# Side-chain swaps in a minibinder against a gamma-glutamylcyclotransferase family protein

The target was a gamma-glutamylcyclotransferase family protein from Psoroptidia.

Target sequence: MILSRKMVDVLRKSFANNNDHHLEHLVFVYGTLKKNQPNHSVLFDRKNGQAKFVCIGQTVDRWPLVIASKYNIPYLLYKSNTGHKIKGEIYEIDNEMLKFLDEFEGHPQYYTRRQISISTNITDNDDNHQQIIKPWAYFLDKFRSEMLQLPMYDDYNSYGDHNLRYVERCDRQSGPNLNCGHTEKSEVIID

Starting minibinder: QAAYTPKQEARALVIARYLVRKYMKKGFKEENFEEFKEQFKRIWPGYSDEQVRELFNELAELARQ

The two are predicted to dock like this:
């Protein structure tokens, strides 16, 4: 017996890649791109591409999420089995948005984009319907060991009680030529 | 199991599409069926093994086009 014809037809349309703009990638955002965080609007500026919210998710493995540099930037450090299971948000995005986020995050020179195992629930808080998917996420691969001594978070909030508010790129003083938006890589990246 | 709400069904379909895309890359081969079945039934537990097999075979046929 064939499964519901409707279900098969919906899944077949996921292969239709000739003529339609598709949200072809999943991305997991854990920092300033989350809802109510300083850079969230980047996801919905159509000049950057298209994004659609899917659900909340949590990393399967533990990762260090720290706030570092003089700009209070959230970093997900590439050292597994350390820190917490990280809460975040999953978005479907198109190729334009993926390219924009790569530029926005400085991939591959600054952050490395990797697929990461994320646990999610279709019914919210129901372990019986837990699914594991592998969206993209941006990691800091090379970092100073001192960063592992910073407080580690499971759910980033720029406005949290840590008082480490994110300094937006246009608010950063970078010297006489007034180039804003640059990140001070030497504060976090090893040689 | 209880039926999904419309929002939950939309979420389930997104996850199912990415599951299917995963097996487009790995191949809809016999060695992959049990893994596919386990993941698919986490989305819709009410489908029988035979129903999931029929879907897997149909998707395999579609992938050859």
């Amino acid at each position: 017996m064939i499964l519901s014809r409707k279900m098969v037809d919906v899944l077949r349309k996921s292969f239709a890649n000739n003529n339609d703009h598709h949200l072809e990638h999943l991305v997991f955002v854990y920092g300033t791109l989350k809802k109510n965080q300083p850079n969230h609007s980047v996801l919905f500026d159509r000049k950057n591409g298209q994004a659609k919210f899917v659900c909340i998710g949590q990393t399967v493995d533990r990762w260090p999420l720290v706030i570092a540099s003089k700009y209070n930037i959230p970093y997900l450090l590439y050292k597994s089995n350390t820190g917490h299971k990280i809460k975040g948000e999953i978005y479907e995005i198109d190729n334009e948005m993926l390219k924009f986020l790569d530029e926005f995050e400085g991939h591959p020179q600054y952050y490395t984009r990797r697929q990461i195992s994320i646990s999610t629930n279709i019914t919210d808080n129901d372990d019986n319907h837990q699914q594991i998917i592998k969206p993209w996420a941006y990691f800091l691969d090379k970092f100073r060991s001192e960063m592992l001594q910073l407080p580690m978070y499971d759910d980033y909030n720029s406005y949290g009680d840590h008082n480490l508010r994110y300094v937006e790129r246009c608010d950063r003083q970078s010297g006489p030529n007034l180039n804003c938006g640059h990140t001070e890589k030497s504060e976090v990246i090893i040689d | 199991q209880a039926a999904y709400t419309p929002k939950q069904e939309a979420r389930a379909l997104v996850i199912a599409r990415y599951l299917v895309r995963k097996y487009m890359k790995k191949g809809f081969k016999e060695e992959n069926f049990e893994e596919f079945k386990e993941q698919f039934k986490r989305i819709w537990p009410g489908y029988s093994d035979e129903q999931v097999r029929e879907l897997f075979n149909e998707l395999a046929e579609l992938a050859r086009q």

Every structure and binding effect described here was computed rather than measured.

## Round 1: Glu9Val/Ala16Gln

Both swaps lay in the binder's first helix, where Glu9 had no lasting target contact and Ala16 grazed target Leu11. The pair was predicted to impair binding and was dropped. No reliable pose emerged, so contacts could not explain the result.

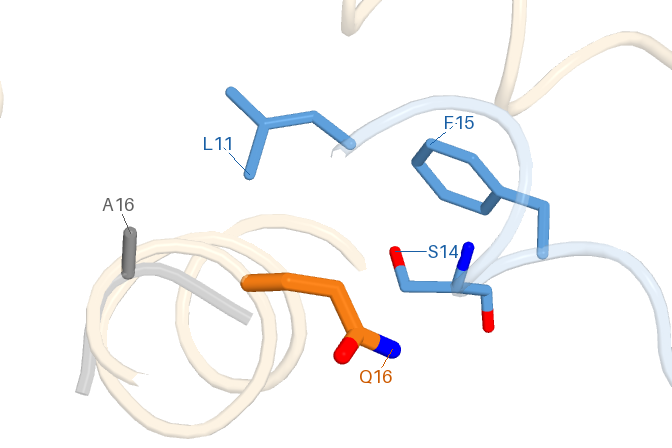
Ala16Gln overlaid on the parent pose near target Leu11, Ser14 and Phe15, with the old side chain gray, the new one orange and target residues blue. Only one of the repeated predictions is pictured each time, with dashes for its possible hydrogen bonds; the text goes by what most predictions agree on, which may be fewer bonds.

## Round 2: Leu62Asp

Leu62, in the binder's third helix, rested against target Arg12. Aspartate was predicted to be harmless but no help, and the parent sequence stood. It formed a salt bridge with Arg12, while binder Tyr18 exchanged some of its contacts. The charge pair may only have repaid the lost packing.

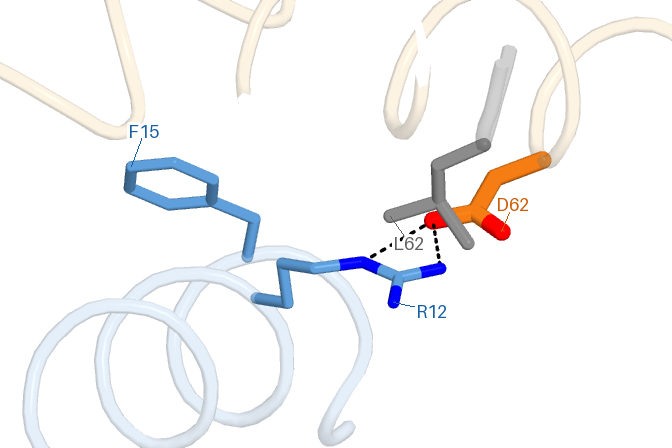
Leu62Asp beside target Arg12 and Phe15.

## Round 3: Tyr18His/Leu62Asp

Leu62Asp returned alongside a swap of first-helix Tyr18, which lay against target Glu24, His25 and Leu26 and hydrogen-bonded to the backbone there. The modelled interaction got stronger, and both swaps were kept.

His18 preserved the packing and hydrogen-bonded to target Glu92, while Asp62 again paired with target Arg12. Since Leu62Asp alone had been neutral, histidine probably made the difference, its smaller, polar ring suiting the nearby carboxylate.

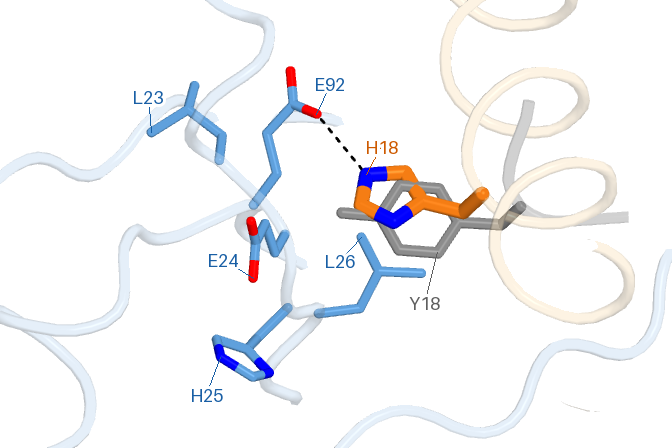
Tyr18His among target Leu23, Glu24, His25, Leu26 and Glu92.

## Round 4: Glu9Trp/Val14His

On the binder's first helix, Glu9 lacked a regular partner, whereas Val14 sat against target Val54 and Glu92. These swaps were predicted to weaken binding greatly and were discarded. The variant could not be placed with confidence. Crowding by the larger rings was plausible, but neither could be singled out.

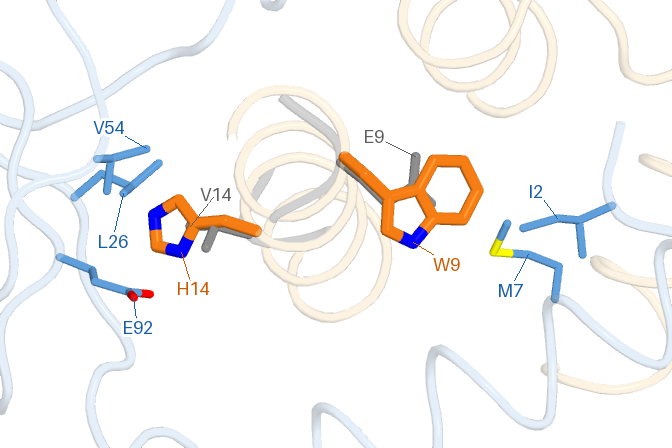
Glu9Trp/Val14His overlaid on the parent pose, with target Ile2, Met7, Leu26, Val54 and Glu92.

## Round 5: Lys22Gln

Lys22, further along the same binder helix, made no persistent contact with the target. Glutamine was predicted to improve binding and joined the parent sequence. It only brushed target Lys134, while binder Arg21 gained contact with target Phe15. Removing a positive charge near Lys134 may have eased repulsion.

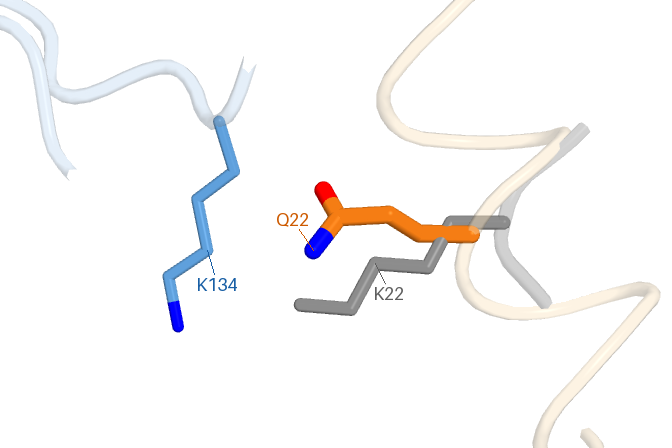
Lys22Gln near target Lys134.

## Round 6: Arg42Gly/Phe56Tyr

The binder's second-helix Arg42 hydrogen-bonded to target Gln130 and Gln131 and leaned on the latter; third-helix Phe56 had no stable target contact. Together the swaps were predicted to strengthen binding, and both were carried forward.

Neither new residue held a steady contact, but the pose shifted. Binder Leu13 reached target Leu11, and binder Ile15 met target Val54 and Thr120, as other first-helix contacts lapsed. The gain may have come from this reseating, with neither swap separately responsible as far as could be shown.

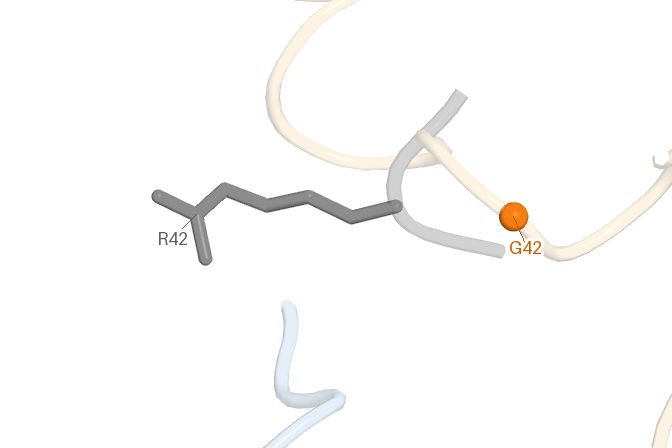
Arg42Gly, with the old binder laid onto the new pose and no target residue near enough to draw.

## Round 7: Phe40Gln/Gln51Leu

Phe40, in the binder's second helix, touched target Gln131. Third-helix Gln51 lay against target Leu3 and hydrogen-bonded to its backbone. This combination was predicted to be harmful and was set aside. Gln40 found no firm partner, and Leu51 touched target Leu3 and Ser4 without the hydrogen bond. Either loss could have been the cause.

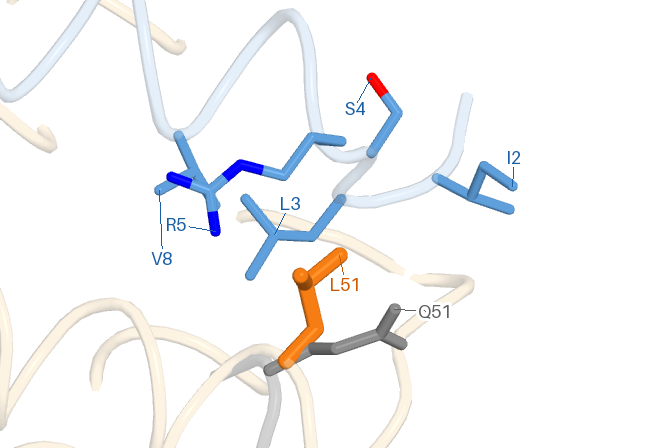
Gln51Leu with target Ile2, Leu3, Ser4, Arg5 and Val8.

## Round 8: Leu55Ile

In the binder's third helix, Leu55 made only glancing contact with target Leu11. Predicted binding was essentially unchanged with isoleucine, so the swap was not adopted. Ile55 nestled against target Ser4, Met7 and Val8, but the pose moved and the contacts gained in round 6 disappeared. The changes apparently cancelled out.

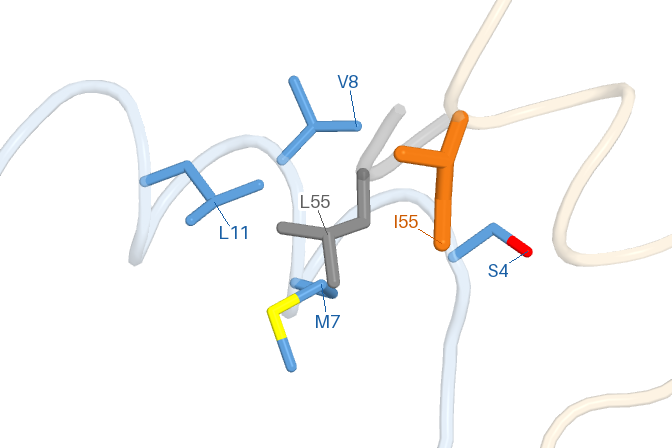
Leu55Ile beside target Ser4, Met7, Val8 and Leu11.

## Round 9: Gln51Glu/Leu55Ile

Leu55Ile was next combined with a swap of binder Gln51, the partner of target Leu3. The modelled interaction got much stronger, and both entered the parent sequence.

Glu51 stayed against Leu3 and hydrogen-bonded through its own backbone to target Ser4. Ile55 made the same contacts as in round 8, and in the shifted pose binder Ala12 and Ile15 met target Ile122. Because Leu55Ile alone had been neutral, glutamate appeared decisive, at least alongside isoleucine. Its charge may have suited the target's basic N-terminal helix, although no salt bridge was seen from this residue.

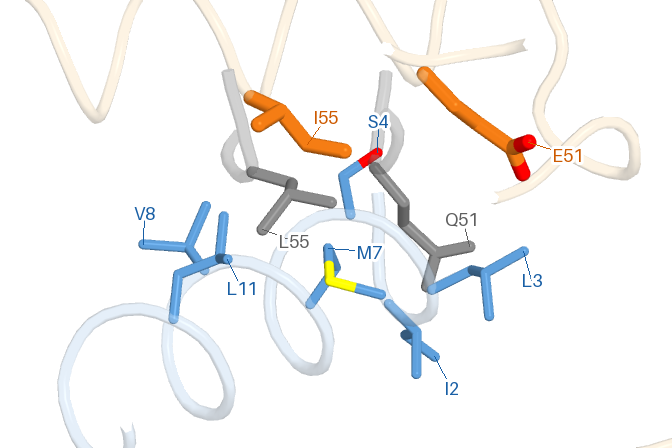
Gln51Glu/Leu55Ile with target Ile2, Leu3, Ser4, Met7, Val8 and Leu11.

## Round 10: Phe40Leu

Binder Phe40 now rested on target Met7. Leucine was predicted to impair binding severely and was rejected. It kept no lasting target contact, which suggested that the smaller side chain could not reach the methionine, a residue that often associates well with aromatic rings.

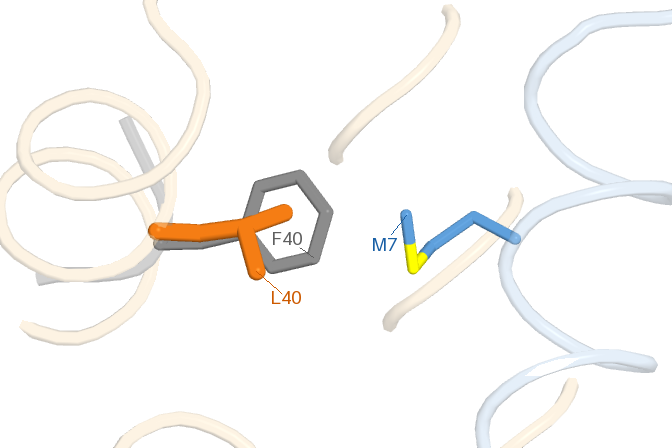
Phe40Leu near target Met7.

## Round 11: Leu13Phe/Pro45Asp

The binder's first-helix Leu13 skimmed target Val10, Leu11 and Ser14, and its loop residue Pro45 grazed target His129. The swaps were predicted to be very harmful and were not kept.

Phe13 pressed against target Met7, Val10 and Leu11, Asp45 remained marginal, and binder Arg17 lost its packing with target Ser14. The bulky ring may have disturbed its neighbours, or the loop may have needed proline's rigidity.

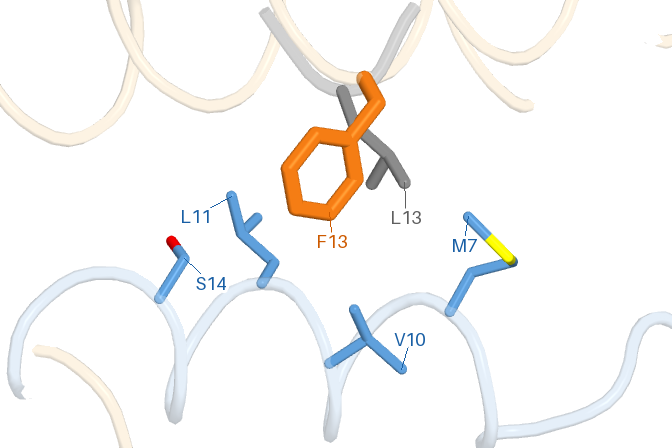
Leu13Phe among target Met7, Val10, Leu11 and Ser14.

## Round 12: Gln1Tyr

At the binder's N-terminus, Gln1 lightly touched target His129. Tyrosine was predicted to be neutral, leaving the parent sequence as it was. The ring found no settled contact, consistent with a position that contributed little to the interface.

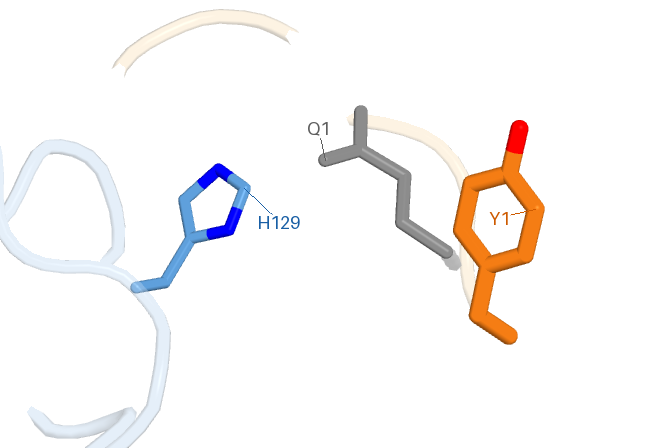
Gln1Tyr near target His129.

## Round 13: Pro45Tyr/Tyr47Ile

In the loop before the binder's third helix, Pro45 brushed target His129, and Tyr47 lay across target Leu3 and Met7. With both replaced, the modelled interaction got far weaker, and the variant was dropped.

Tyr45 gained packing with His129 and a hydrogen bond to the backbone of target Gln130, but Ile47 lost hold of the target. The missing ring at 47, or a loop loosened without proline, probably outweighed the gains.

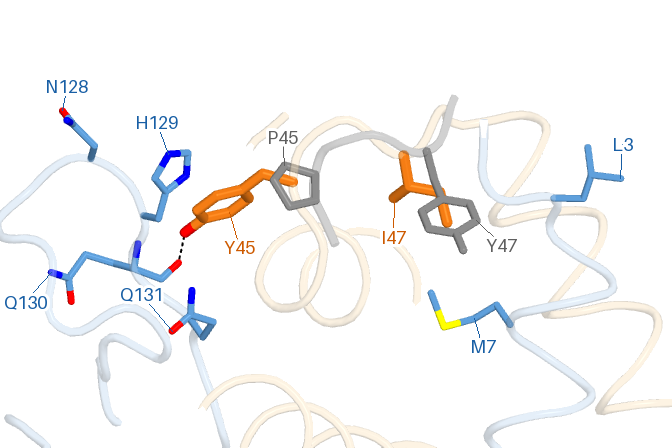
Pro45Tyr/Tyr47Ile with target Leu3, Met7 and Asn128 through Gln131.

## Round 14: Ala12Ser/Glu51Lys

Binder Ala12, in the first helix, sat against target Ile122, while binder Glu51 engaged target Leu3 and Ser4. The pair was predicted to weaken binding and was left behind.

Ser12 hydrogen-bonded to target Gln131 instead, and Lys51 scarcely reached the glutamate's former partners. Binder Arg11 also lost its hydrogen bond to target Ile122 and its salt bridge with target Asp124. Added polarity beside Ile122 or the charge reversal could have been responsible.

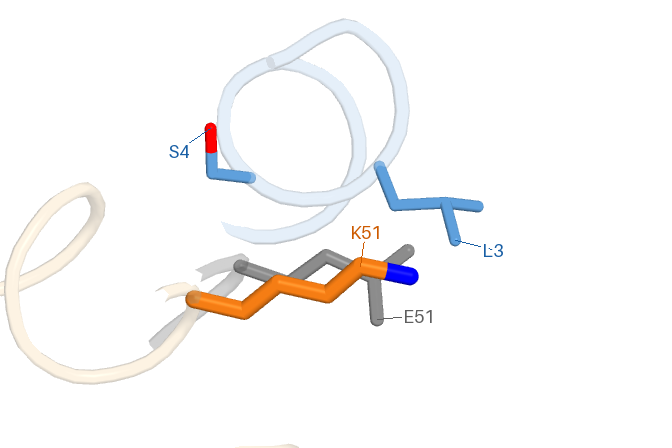
Glu51Lys beside target Leu3 and Ser4.

## Round 15: His18Phe

Binder His18 lay against target Glu24, His25 and Leu26 and hydrogen-bonded to target Glu92. Phenylalanine was predicted to impair binding, so histidine stayed. The new ring retained the packing but could not form the hydrogen bond, and binder Glu35 lost its salt bridge with target Lys134. Tyrosine had also lacked the Glu92 bond, supporting it as the likely source of histidine's advantage.

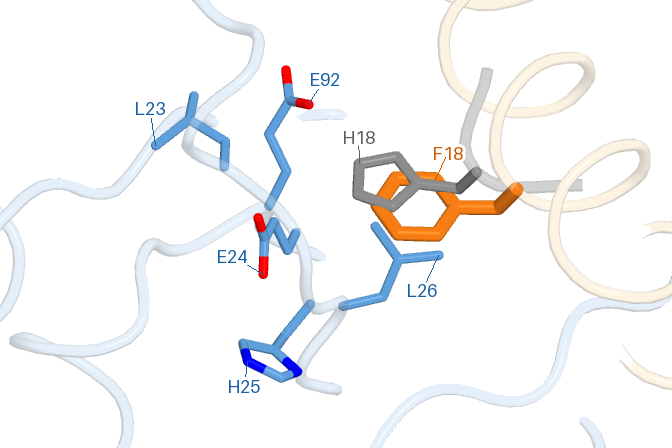
His18Phe among target Leu23, Glu24, His25, Leu26 and Glu92.

## Round 16: Arg17Gln/Tyr47Thr

The binder's first-helix Arg17 stretched along target Ser14, Phe15 and Asn18, hydrogen-bonding to the serine; binder Tyr47 covered target Leu3 and Met7. Shortening both was predicted to weaken binding sharply, and neither swap survived. Gln17 and Thr47 made only faint contacts, and binder Phe40 parted from Met7. Both replacements seemed too small to preserve the packing, though their separate costs were unknown.

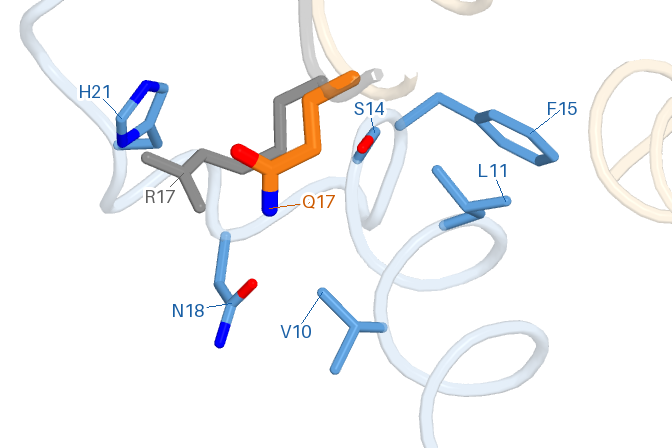
Arg17Gln with target Val10, Leu11, Ser14, Phe15, Asn18 and His21.

## Round 17: Glu35Lys/Ile55Tyr

Glu35, in the binder's second helix, formed a salt bridge with target Lys134, and binder Ile55 fitted against target Ser4, Met7 and Val8. The modelled interaction became much weaker, and the parent sequence was retained.

Lys35 lost the bridge, Tyr55 lay against target Val8 and Leu11, and binder Phe40 and Glu51 lost packing with the same target helix. Like charges facing each other or an oversized ring could each account for the result.

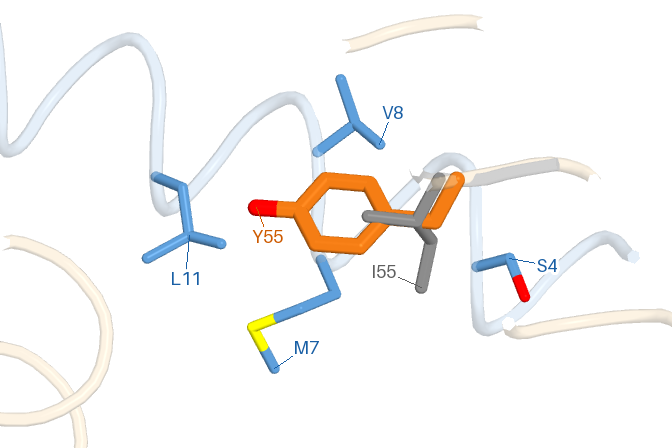
Ile55Tyr beside target Ser4, Met7, Val8 and Leu11.

## Round 18: Tyr47Phe/Glu51Lys

Binder Tyr47 and Glu51 both touched target Leu3, and also met target Met7 and Ser4, respectively. The swaps were predicted to be strongly harmful and were discarded. Phe47 kept only Met7, and Lys51 had no enduring contact. As in round 14, lysine seemed ill suited to this site, but the missing tyrosine hydroxyl could also have mattered.

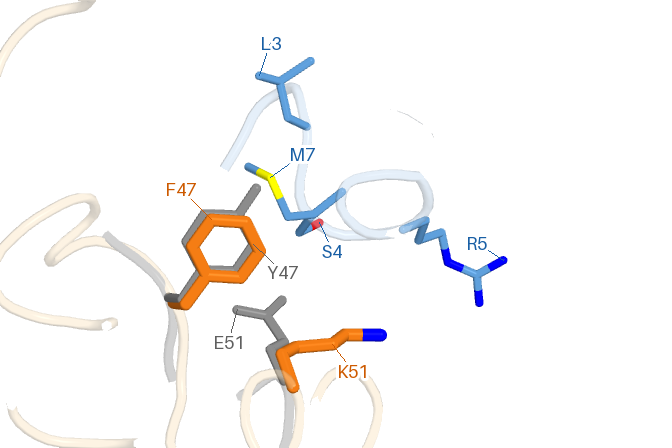
Tyr47Phe/Glu51Lys with target Leu3, Ser4, Arg5 and Met7.

## The resulting design

The best design came from round 9 and carried Tyr18His/Lys22Gln/Arg42Gly/Gln51Glu/Leu55Ile/Phe56Tyr/Leu62Asp. It was predicted to bind far better than the start, with a confidently modelled interface.

Final sequence: QAAYTPKQEARALVIARHLVRQYMKKGFKEENFEEFKEQFKGIWPGYSDEEVREIYNELAEDARQ

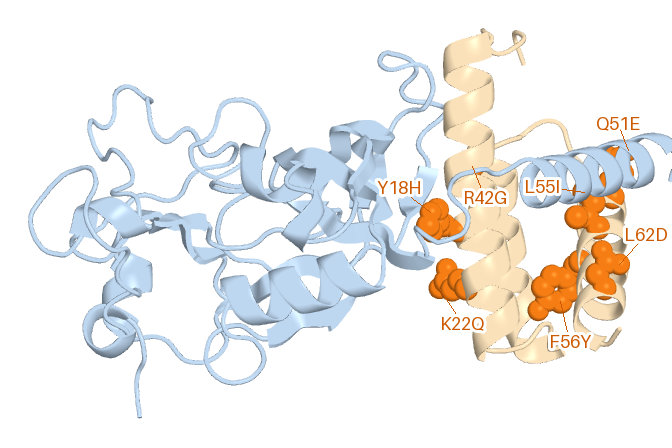
The final complex, with the target pale blue, the binder pale orange and side chains that differ from the start as orange spheres.

## What the target wanted from a binder

Along the target's N-terminal helix, the predictions favored snug hydrophobic cover of Leu3, Met7 and Val8, supplied by the binder's aromatic Phe40 and Tyr47 and branched Ile55. Acidic binder residues accompanied them: Glu51 and Glu54 near target Ser4, and Glu58 and Asp62 paired with target Arg12.

In the favored design, binder Tyr4, Gln8, Arg11, Ala12, Ile15 and Ile43 gathered around target Ile122, and compact Val14 met target Val54. The binder also offered a polar ring, His18, to target Glu92, a long Arg17 to target Ser14 and Phe15, and an acidic Glu35 and neutral Gln22 near target Lys134.

The predictions argued most directly against leucine at binder position 40, phenylalanine at 18 and lysine at 22. Paired swaps also cautioned against lysine at 35 or 51, bulky rings at 13, 14 or 55, and replacing binder Arg17, Pro45 or Tyr47.